Substitutions in a nanobody designed against ribosomal protein uL18

The target was the bacterial large ribosomal subunit protein uL18.

Target sequence: MKNKKLLKKELRKKRIRSKIQGSDKKPRLSVYRSSKHIYAQVINDSKSETLVSVNDREVKDEKKRSKMEIALESGKIIAQKAIKQKIHEVVFDRNGNKYHGRVKALAEGAREGGLKF

Starting nanobody, numbered sequentially along the chain: QVQLQESGGGLVQAGGSLRLSCATSTHLSSIQQMAWFRQAPGKEREFVAVLYILIGDTDYANSVKNRFTISRDNAKNTVYLQMNSLKPEDTAVYYCAAASRASGDYGPSDFDNWGQGTQVTVSS

Folding the sequences together gives this model.
């Protein structure tokens, strides 16, 4: 229990030291990846507020799609949600993941959907 | 490029209903936004309704809220505008439009492809 709280503090400090912070005018598009799933949020860091989010389960999968294809579509979905709320520009935060694979695919989908970053 | 063809326009009495159709040359899933605009004589083209294809959300001009409904049929690659409680002020040429990128600003310049238009005339 103590180690979990300490780890959360260290991850928060690491993000702050990396200078990836969003604002009212340019929120942060943060990507979370596990072995099976990918998630993203658009966050206003100055208000500690999630503006929109996407879970890869929101991708309508009527045929088998690869994890890469699901990530791409998730990017397009969060872009449409953000743009409907008048959010056109973001700062991309890969949360320590390499800019590659599913993380890259989500980012490319978000750009295709109209987000600038 | 996506080709769009409207149909379903015509003459209708005030208080009546009409459904416009917009057939697309491609699967709707390849389009980000579909919209209806209208243009009355001597006026600028104005936004009526939009459908965000991937998330299914819609938005409407205030003048048509609760009277008009935008919808789709994916099997037919067709978008519809159901117009109820029609008023003479709704008389216009109605245009279907498609965008390859989403925009929260529903101006004509935000849409890449346009149909030829269909006339709707509402008599008193």
């Amino acid at each position: 229990m103590k180690n979990k709280k300490l780890l959360k503090k260290e991850l928060r400090k690491k993000r702050i030291r990396s200078k990836i912070q969003g604002s009212d005018k340019k929120p942060r598009l943060s990507v979370y990846r596990s072995s099976k799933h990918i998630y993203a949020q658009v966050i206003n860091d100055s208000k500690s507020e999630t503006l929109v989010s996407v879970n890869d389960r929101e991708v309508k999968d009527e045929k088998k799609r690869s994890k890469m294809e699901i990530a791409l579509e998730s990017g397009k979905i969060i872009a449409q949600k953000a743009i409907k709320q008048k959010i056109h520009e973001v700062v991309f935060d890969r949360n320590g993941n390499k800019y590659h694979g599913r993380v890259k695919a989500l980012a490319e989908g978000a750009r295709e959907g109209g987000l600038k970053f | 490029q996506v080709q769009l063809q409207e149909s379903g326009g015509g003459l209708v009495q005030a208080g009546g209903s009409l459904r416009l159709s917009c057939a697309t040359s491609t699967h709707l899933s390849s389009i980000q936004q579909m919209a209806w605009f209208r243009q009355a004589p001597g006026k600028e083209r104005e936004f009526v309704a939009v459908l965000y294809i991937l998330i299914g959300d819609t938005d409407y001009a205030n003048s048509v809220k609760n009277r008009f409904t935008i919808s789709r049929d994916n099997a037919k690659n067709t978008v519809y505008l159901q117009m109820n409680s029609l008023k003479p002020e709704d008389t216009a040429v109605y245009y279907c439009a498609a965008a390859s990128r989403a925009s929260g600003d529903y101006g004509p310049s935000d849409f890449d492809n346009w149909g030829q238009g269909t006339q709707v005339t509402v008599s008193s």

Every structure and binding verdict here comes from computation, not from experiment.

The first candidate changed A to F at position 102, in the nanobody's CDR3. A102 rested against the target's I83 and made a backbone-to-backbone hydrogen bond with its G113. The substitution was predicted to weaken binding greatly, and no reliable complex emerged. A phenyl ring was probably too bulky where the two backbones came so close. The starting design remained the parent, the best design so far and the base for further substitutions.

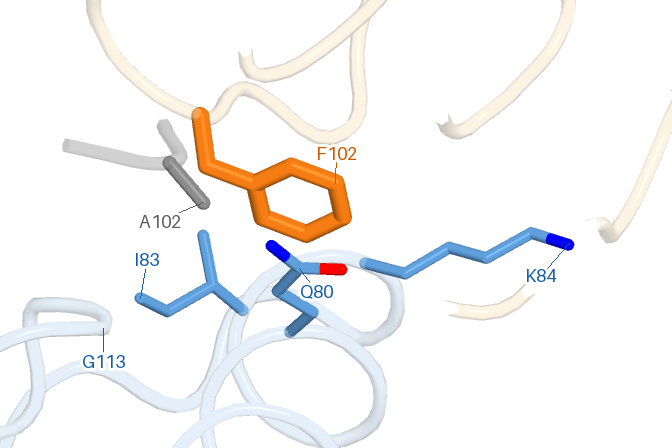
A102F near target residues Q80, I83, K84 and G113, with the old side chain in gray, the new one in orange and the target's residues in blue. Only one of the repeated predictions is pictured each time, with dashes for its possible hydrogen bonds; the text goes by what most predictions agree on, which may be fewer bonds.

Next came Y to S at position 52, in CDR2, where the tyrosine lay against the target's Q80 and K84. This was predicted to be strongly deleterious, leaving the nanobody's placement uncertain. An aromatic ring can cover the hydrocarbon stretches of glutamine and lysine, and serine was likely too small to do so.

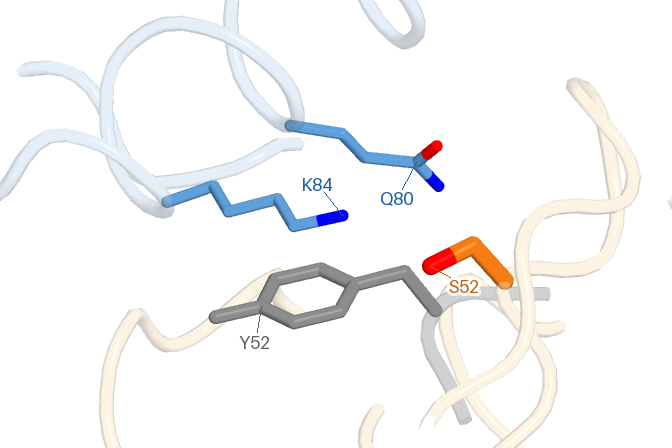
Y52S with target residues Q80 and K84.

One candidate combined S to R at position 29, in CDR1, with A to N at position 102. S29 had no lasting contact with the target, while A102 met the target's I83 and G113. Together they were predicted to strengthen binding, and this became the parent. R29 formed a salt bridge with the target's E73, though it also approached the like-charged R65. N102 kept the old contacts, leaned on Q80, and added hydrogen bonds to Q80 and the G113 backbone. Either set of polar interactions could have supplied the gain.

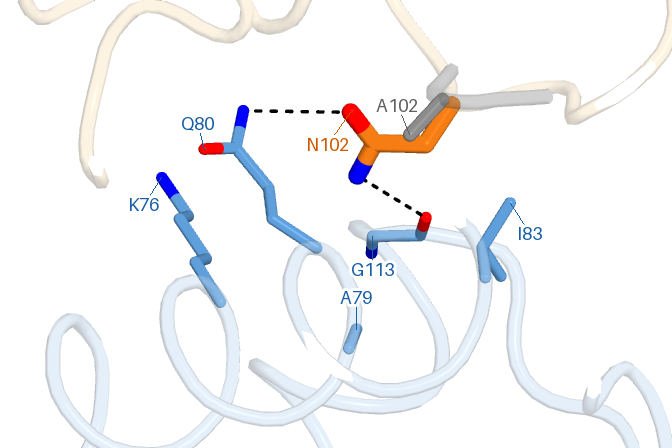
A102N among target residues K76, A79, Q80, I83 and G113.

In CDR2, D to E at position 57 lengthened an acid that lay against the target's K84 and formed a salt bridge with it. The substitution was predicted to be beneficial and was carried forward. E57 made the same contacts, so they do not explain the improvement, although the extra methylene may have made the lysine easier to reach.

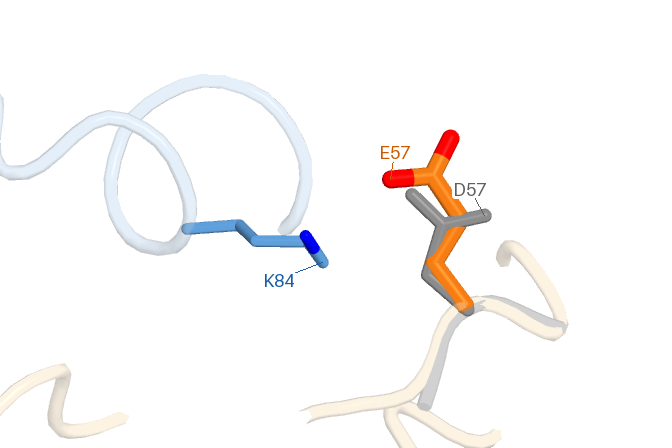
D57E beside the target's K84.

The following candidate tried I to W at position 55. This CDR2 isoleucine nestled against I77, Q80 and K81 on a target helix, and its backbone hydrogen bonded to Q80. Predicted binding weakened sharply, with no dependable arrangement of the two proteins. Tryptophan is also hydrophobic, but its broad, rigid rings probably did not fit the space.

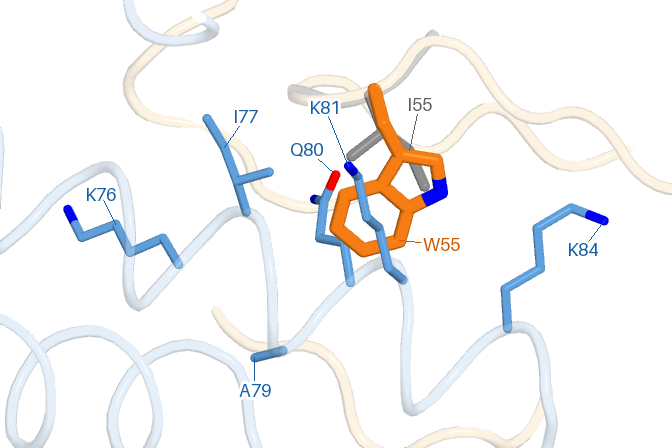
I55W laid onto the parent's pose, near target residues I77, Q80 and K81.

S to N at position 103 altered a CDR3 residue that only brushed the target's I83. It was predicted to be highly deleterious, and the nanobody could not be placed with confidence. So faint a contact does not account for this, but the serine may have helped shape the loop.

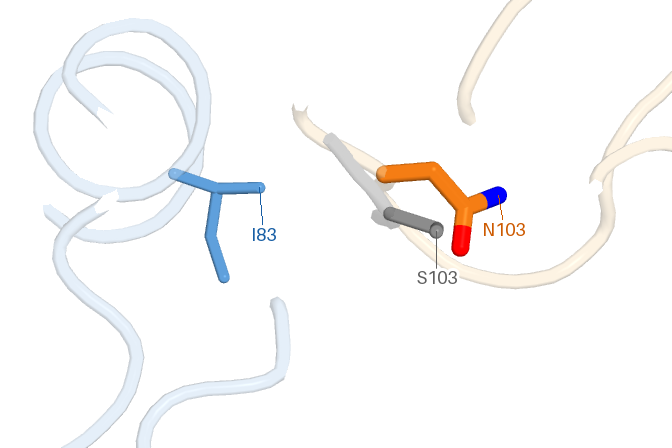
S103N next to the target's I83.

T to N at position 58 was then paired with N to D at position 102. T58, in CDR2, grazed the target's K84, while N102 touched Q80, I83 and G113 and hydrogen bonded to Q80 and G113. The pair was predicted to weaken binding severely and gave no trustworthy complex. Aspartate lacks asparagine's side-chain hydrogen bond donor and would bring a charge close to the target's backbone. That is a plausible cause, though N58 may have contributed.

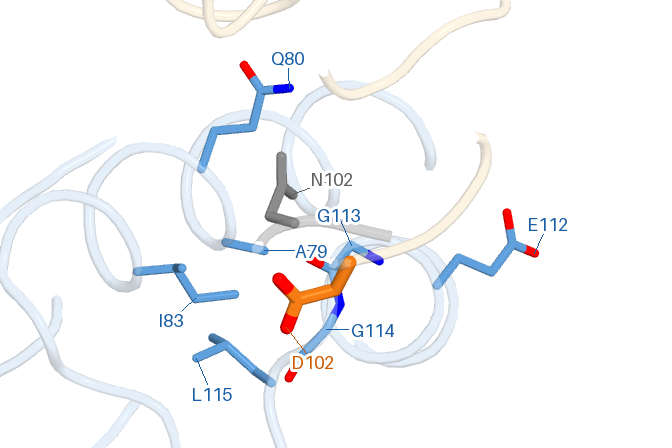
N102D laid onto the parent's pose, near target residues Q80, I83, E112 and G113.

Another candidate joined I to N at position 55 with G to R at position 104. I55 covered the target's I77, Q80 and K81, and G104, in CDR3, made a backbone hydrogen bond to the target's K86. This combination was predicted to be strongly deleterious, and its binding mode was unresolved. Asparagine removed hydrophobic surface and arginine put a positive charge near a lysine, so either might have been responsible.

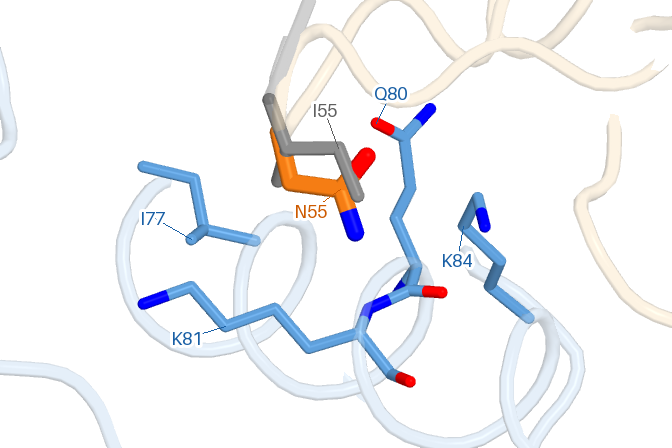
I55N laid onto the parent's pose, with target residues I77, Q80, K81 and K84.

In CDR1, Q to H at position 32 replaced a residue that hydrogen bonded to the target's Q80 through both backbone and side chain. Much weaker binding was predicted, without a credible docked structure. Histidine can form hydrogen bonds too, but its shorter, stiffer side chain perhaps could not reproduce the glutamine's geometry.

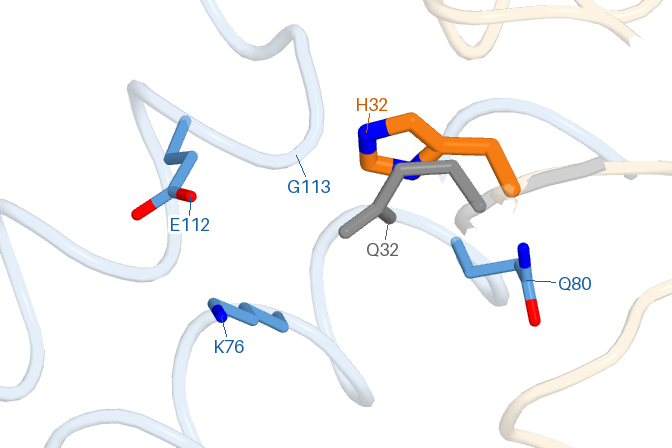
Q32H among target residues K76, Q80, E112 and G113.

R to Y at position 29 came together with S to E at position 103. R29 paired with the target's E73 while sitting near its R65, and S103 skimmed its I83. The candidate was predicted to weaken binding greatly, and no settled complex was found. Tyrosine could not keep the salt bridge, but position 103 had already proved sensitive by itself, so the blame could not be assigned.

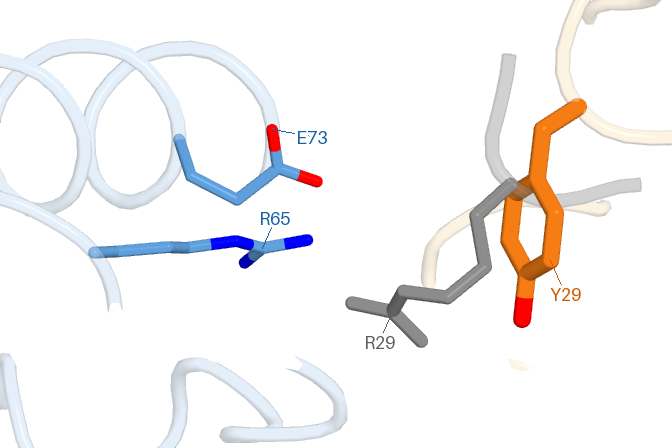
R29Y with target residues R65 and E73.

N to G at position 102 removed the side chain that lay against the target's Q80, I83 and G113 and hydrogen bonded to Q80 and G113. The substitution was predicted to be deleterious. G102 retained only the backbone-to-backbone bond with G113, and the nanobody's E57 lost its salt bridge to the target's K84. This suggested that the asparagine side chain did useful work, whether by filling space or by hydrogen bonding.

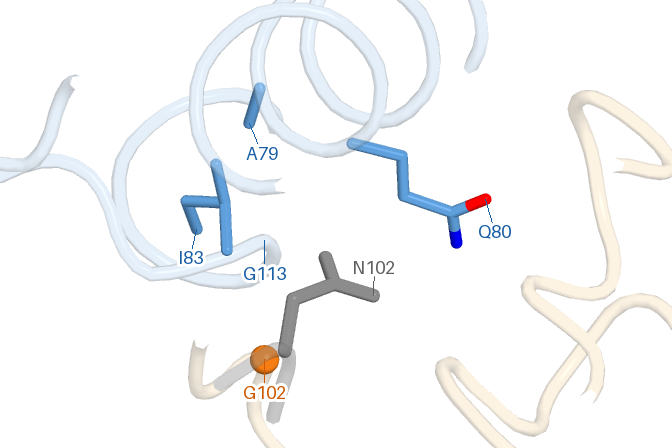
N102G near target residues A79, Q80, I83 and G113.

With Q to L at position 32, the glutamine hydrogen bonded to the target's Q80 gave way to a nonpolar residue. Binding was predicted to weaken, and the parent stayed. L32 preserved the backbone bond and gained contact with the target's G113, but the side-chain hydrogen bond was gone. Along with the histidine result, this pointed to a preference for a flexible amide here.

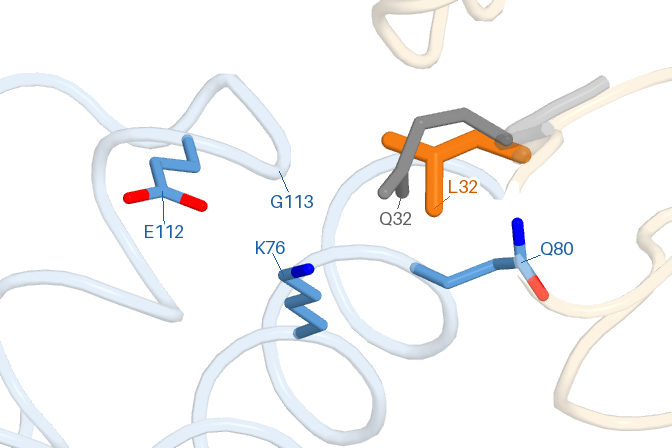
Q32L among target residues K76, Q80, E112 and G113.

R to H at position 101 changed a CDR3 arginine that lightly touched the target from R111 through G114. The prediction was that this would be deleterious. H101 held no persistent contact, and the neighboring N102 lost its backbone-to-backbone bond with the target's G113. The arginine may therefore have mattered by holding the loop in position.

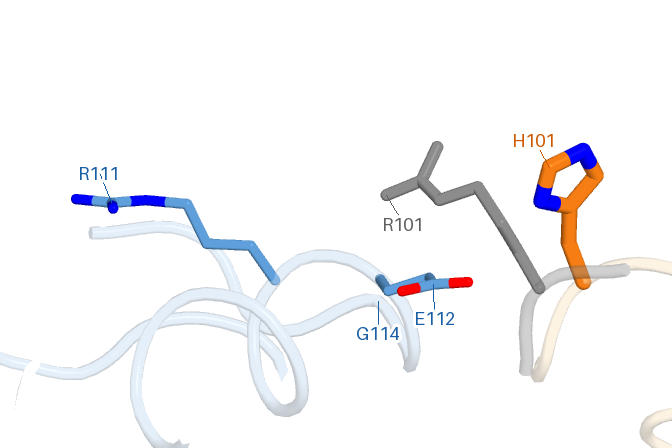
R101H with target residues R111, E112 and G114.

I to S at position 55 put a small polar residue where isoleucine had covered the target's I77, Q80 and K81. It was predicted to weaken binding substantially. S55 kept the backbone bond to Q80 and the contact with K81, but the nanobody shifted: its L54 came away from I77 and Q80, and its N102 lost the hydrogen bond to Q80. I55 apparently helped seat the whole interface.

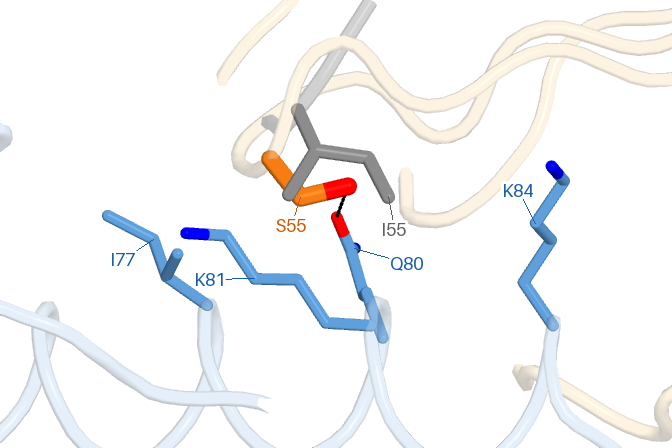
I55S near target residues I77, Q80, K81 and K84.

Next door, L to S at position 54 replaced a leucine that rested on the target's K76, I77 and Q80 and bonded to Q80 through its backbone. A strongly deleterious effect was predicted, and the model offered no firm placement. Serine likely left the nonpolar patch around I77 uncovered.

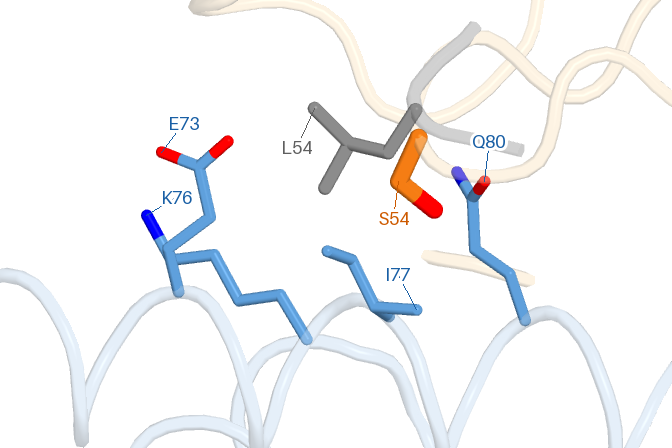
L54S laid onto the parent's pose, with target residues E73, K76, I77 and Q80.

I to M at position 55 exchanged the branched side chain on the target's I77, Q80 and K81 for an unbranched, flexible one. This was predicted to weaken binding greatly. The nanobody adopted a different pose, with M55 against the target's Y39. Since tryptophan and serine had also fared poorly, the original site seemed to need isoleucine's compact shape as well as its hydrophobicity.

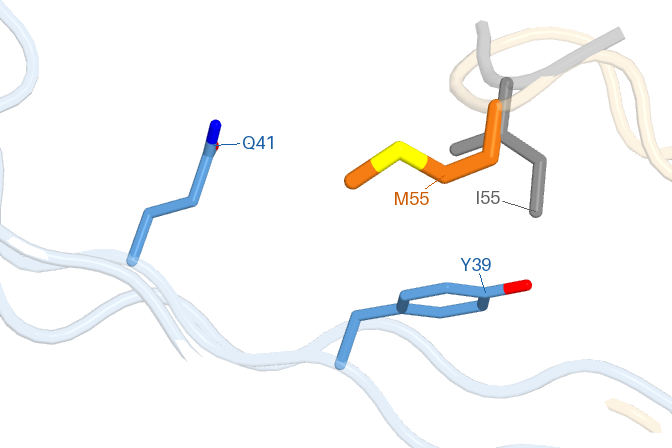
I55M with the parent nanobody laid onto the new pose, beside target residues Y39 and Q41.

Y to V at position 52 was combined with L to F at position 54. Y52 lay on the target's Q80 and K84, and L54 on its K76, I77 and Q80. The pair was predicted to be severely deleterious, yielding no convincing complex. Both residues stayed hydrophobic, so lost coverage at 52, crowding at 54, or both may have spoiled the fit.

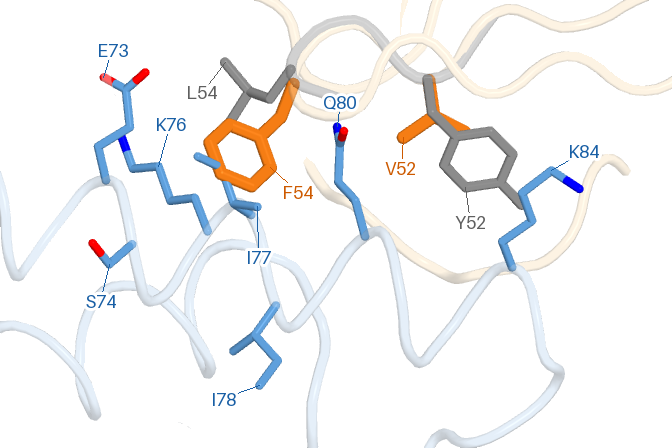
Y52V and L54F laid onto the parent's pose, near target residues K76, I77, Q80 and K84.

G to S at position 104 added a small side chain to a residue whose only contact was a backbone hydrogen bond to the target's K86. The substitution was predicted to strengthen binding and was kept. S104 preserved that bond, settled against the target's I83 and K86, and hydrogen bonded to its H88. Serine was probably small enough to fit while offering a hydroxyl to a nearby partner.

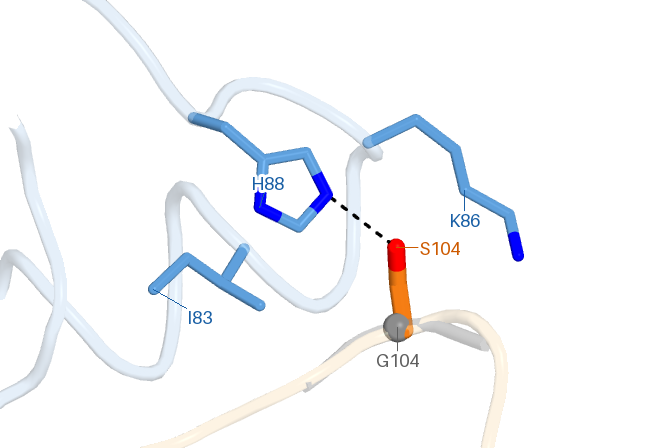
S104 in place of G104, with target residues I83, K86 and H88.

That candidate was the best overall. It carried S29R, D57E, A102N and G104S, had a confidently modelled interface, and was predicted to bind far more strongly than the starting design.

Final nanobody: QVQLQESGGGLVQAGGSLRLSCATSTHLRSIQQMAWFRQAPGKEREFVAVLYILIGETDYANSVKNRFTISRDNAKNTVYLQMNSLKPEDTAVYYCAAASRNSSDYGPSDFDNWGQGTQVTVSS

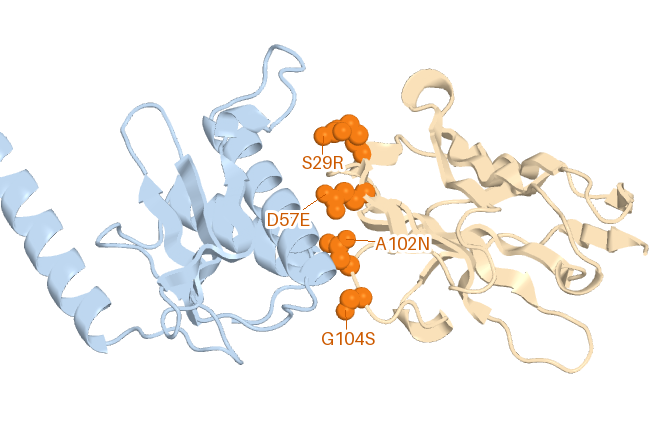
The final complex, with the target in pale blue, the nanobody in pale orange and the side chains that differ from the start as orange spheres.

The predictions favor a binder built around the target's helix from E73 to K84, with Q80 at the center. On the nanobody, that means an aromatic residue at 52, leucine at 54 and isoleucine at 55 to cover the helix, and glutamine at 32 to hydrogen bond with Q80. In CDR3, they favor small, neutral polar side chains: asparagine at 102 for the target's Q80 and G113, and serine at 104 for its K86 and H88. At the edges, glutamate at 57 suited the target's K84, although their salt bridge was absent from the final model, and arginine at 29 paired with E73, although its benefit was never isolated.

The predictions argue against resizing or reshaping the hydrophobic CDR2 residues, replacing Q32, or putting a bulky ring or glycine at 102. Aspartate at 102 and arginine at 104 are also suspect, though each appeared only alongside another substitution. The nanobody's R101 and S103 seem best left alone, despite how lightly they touched the target.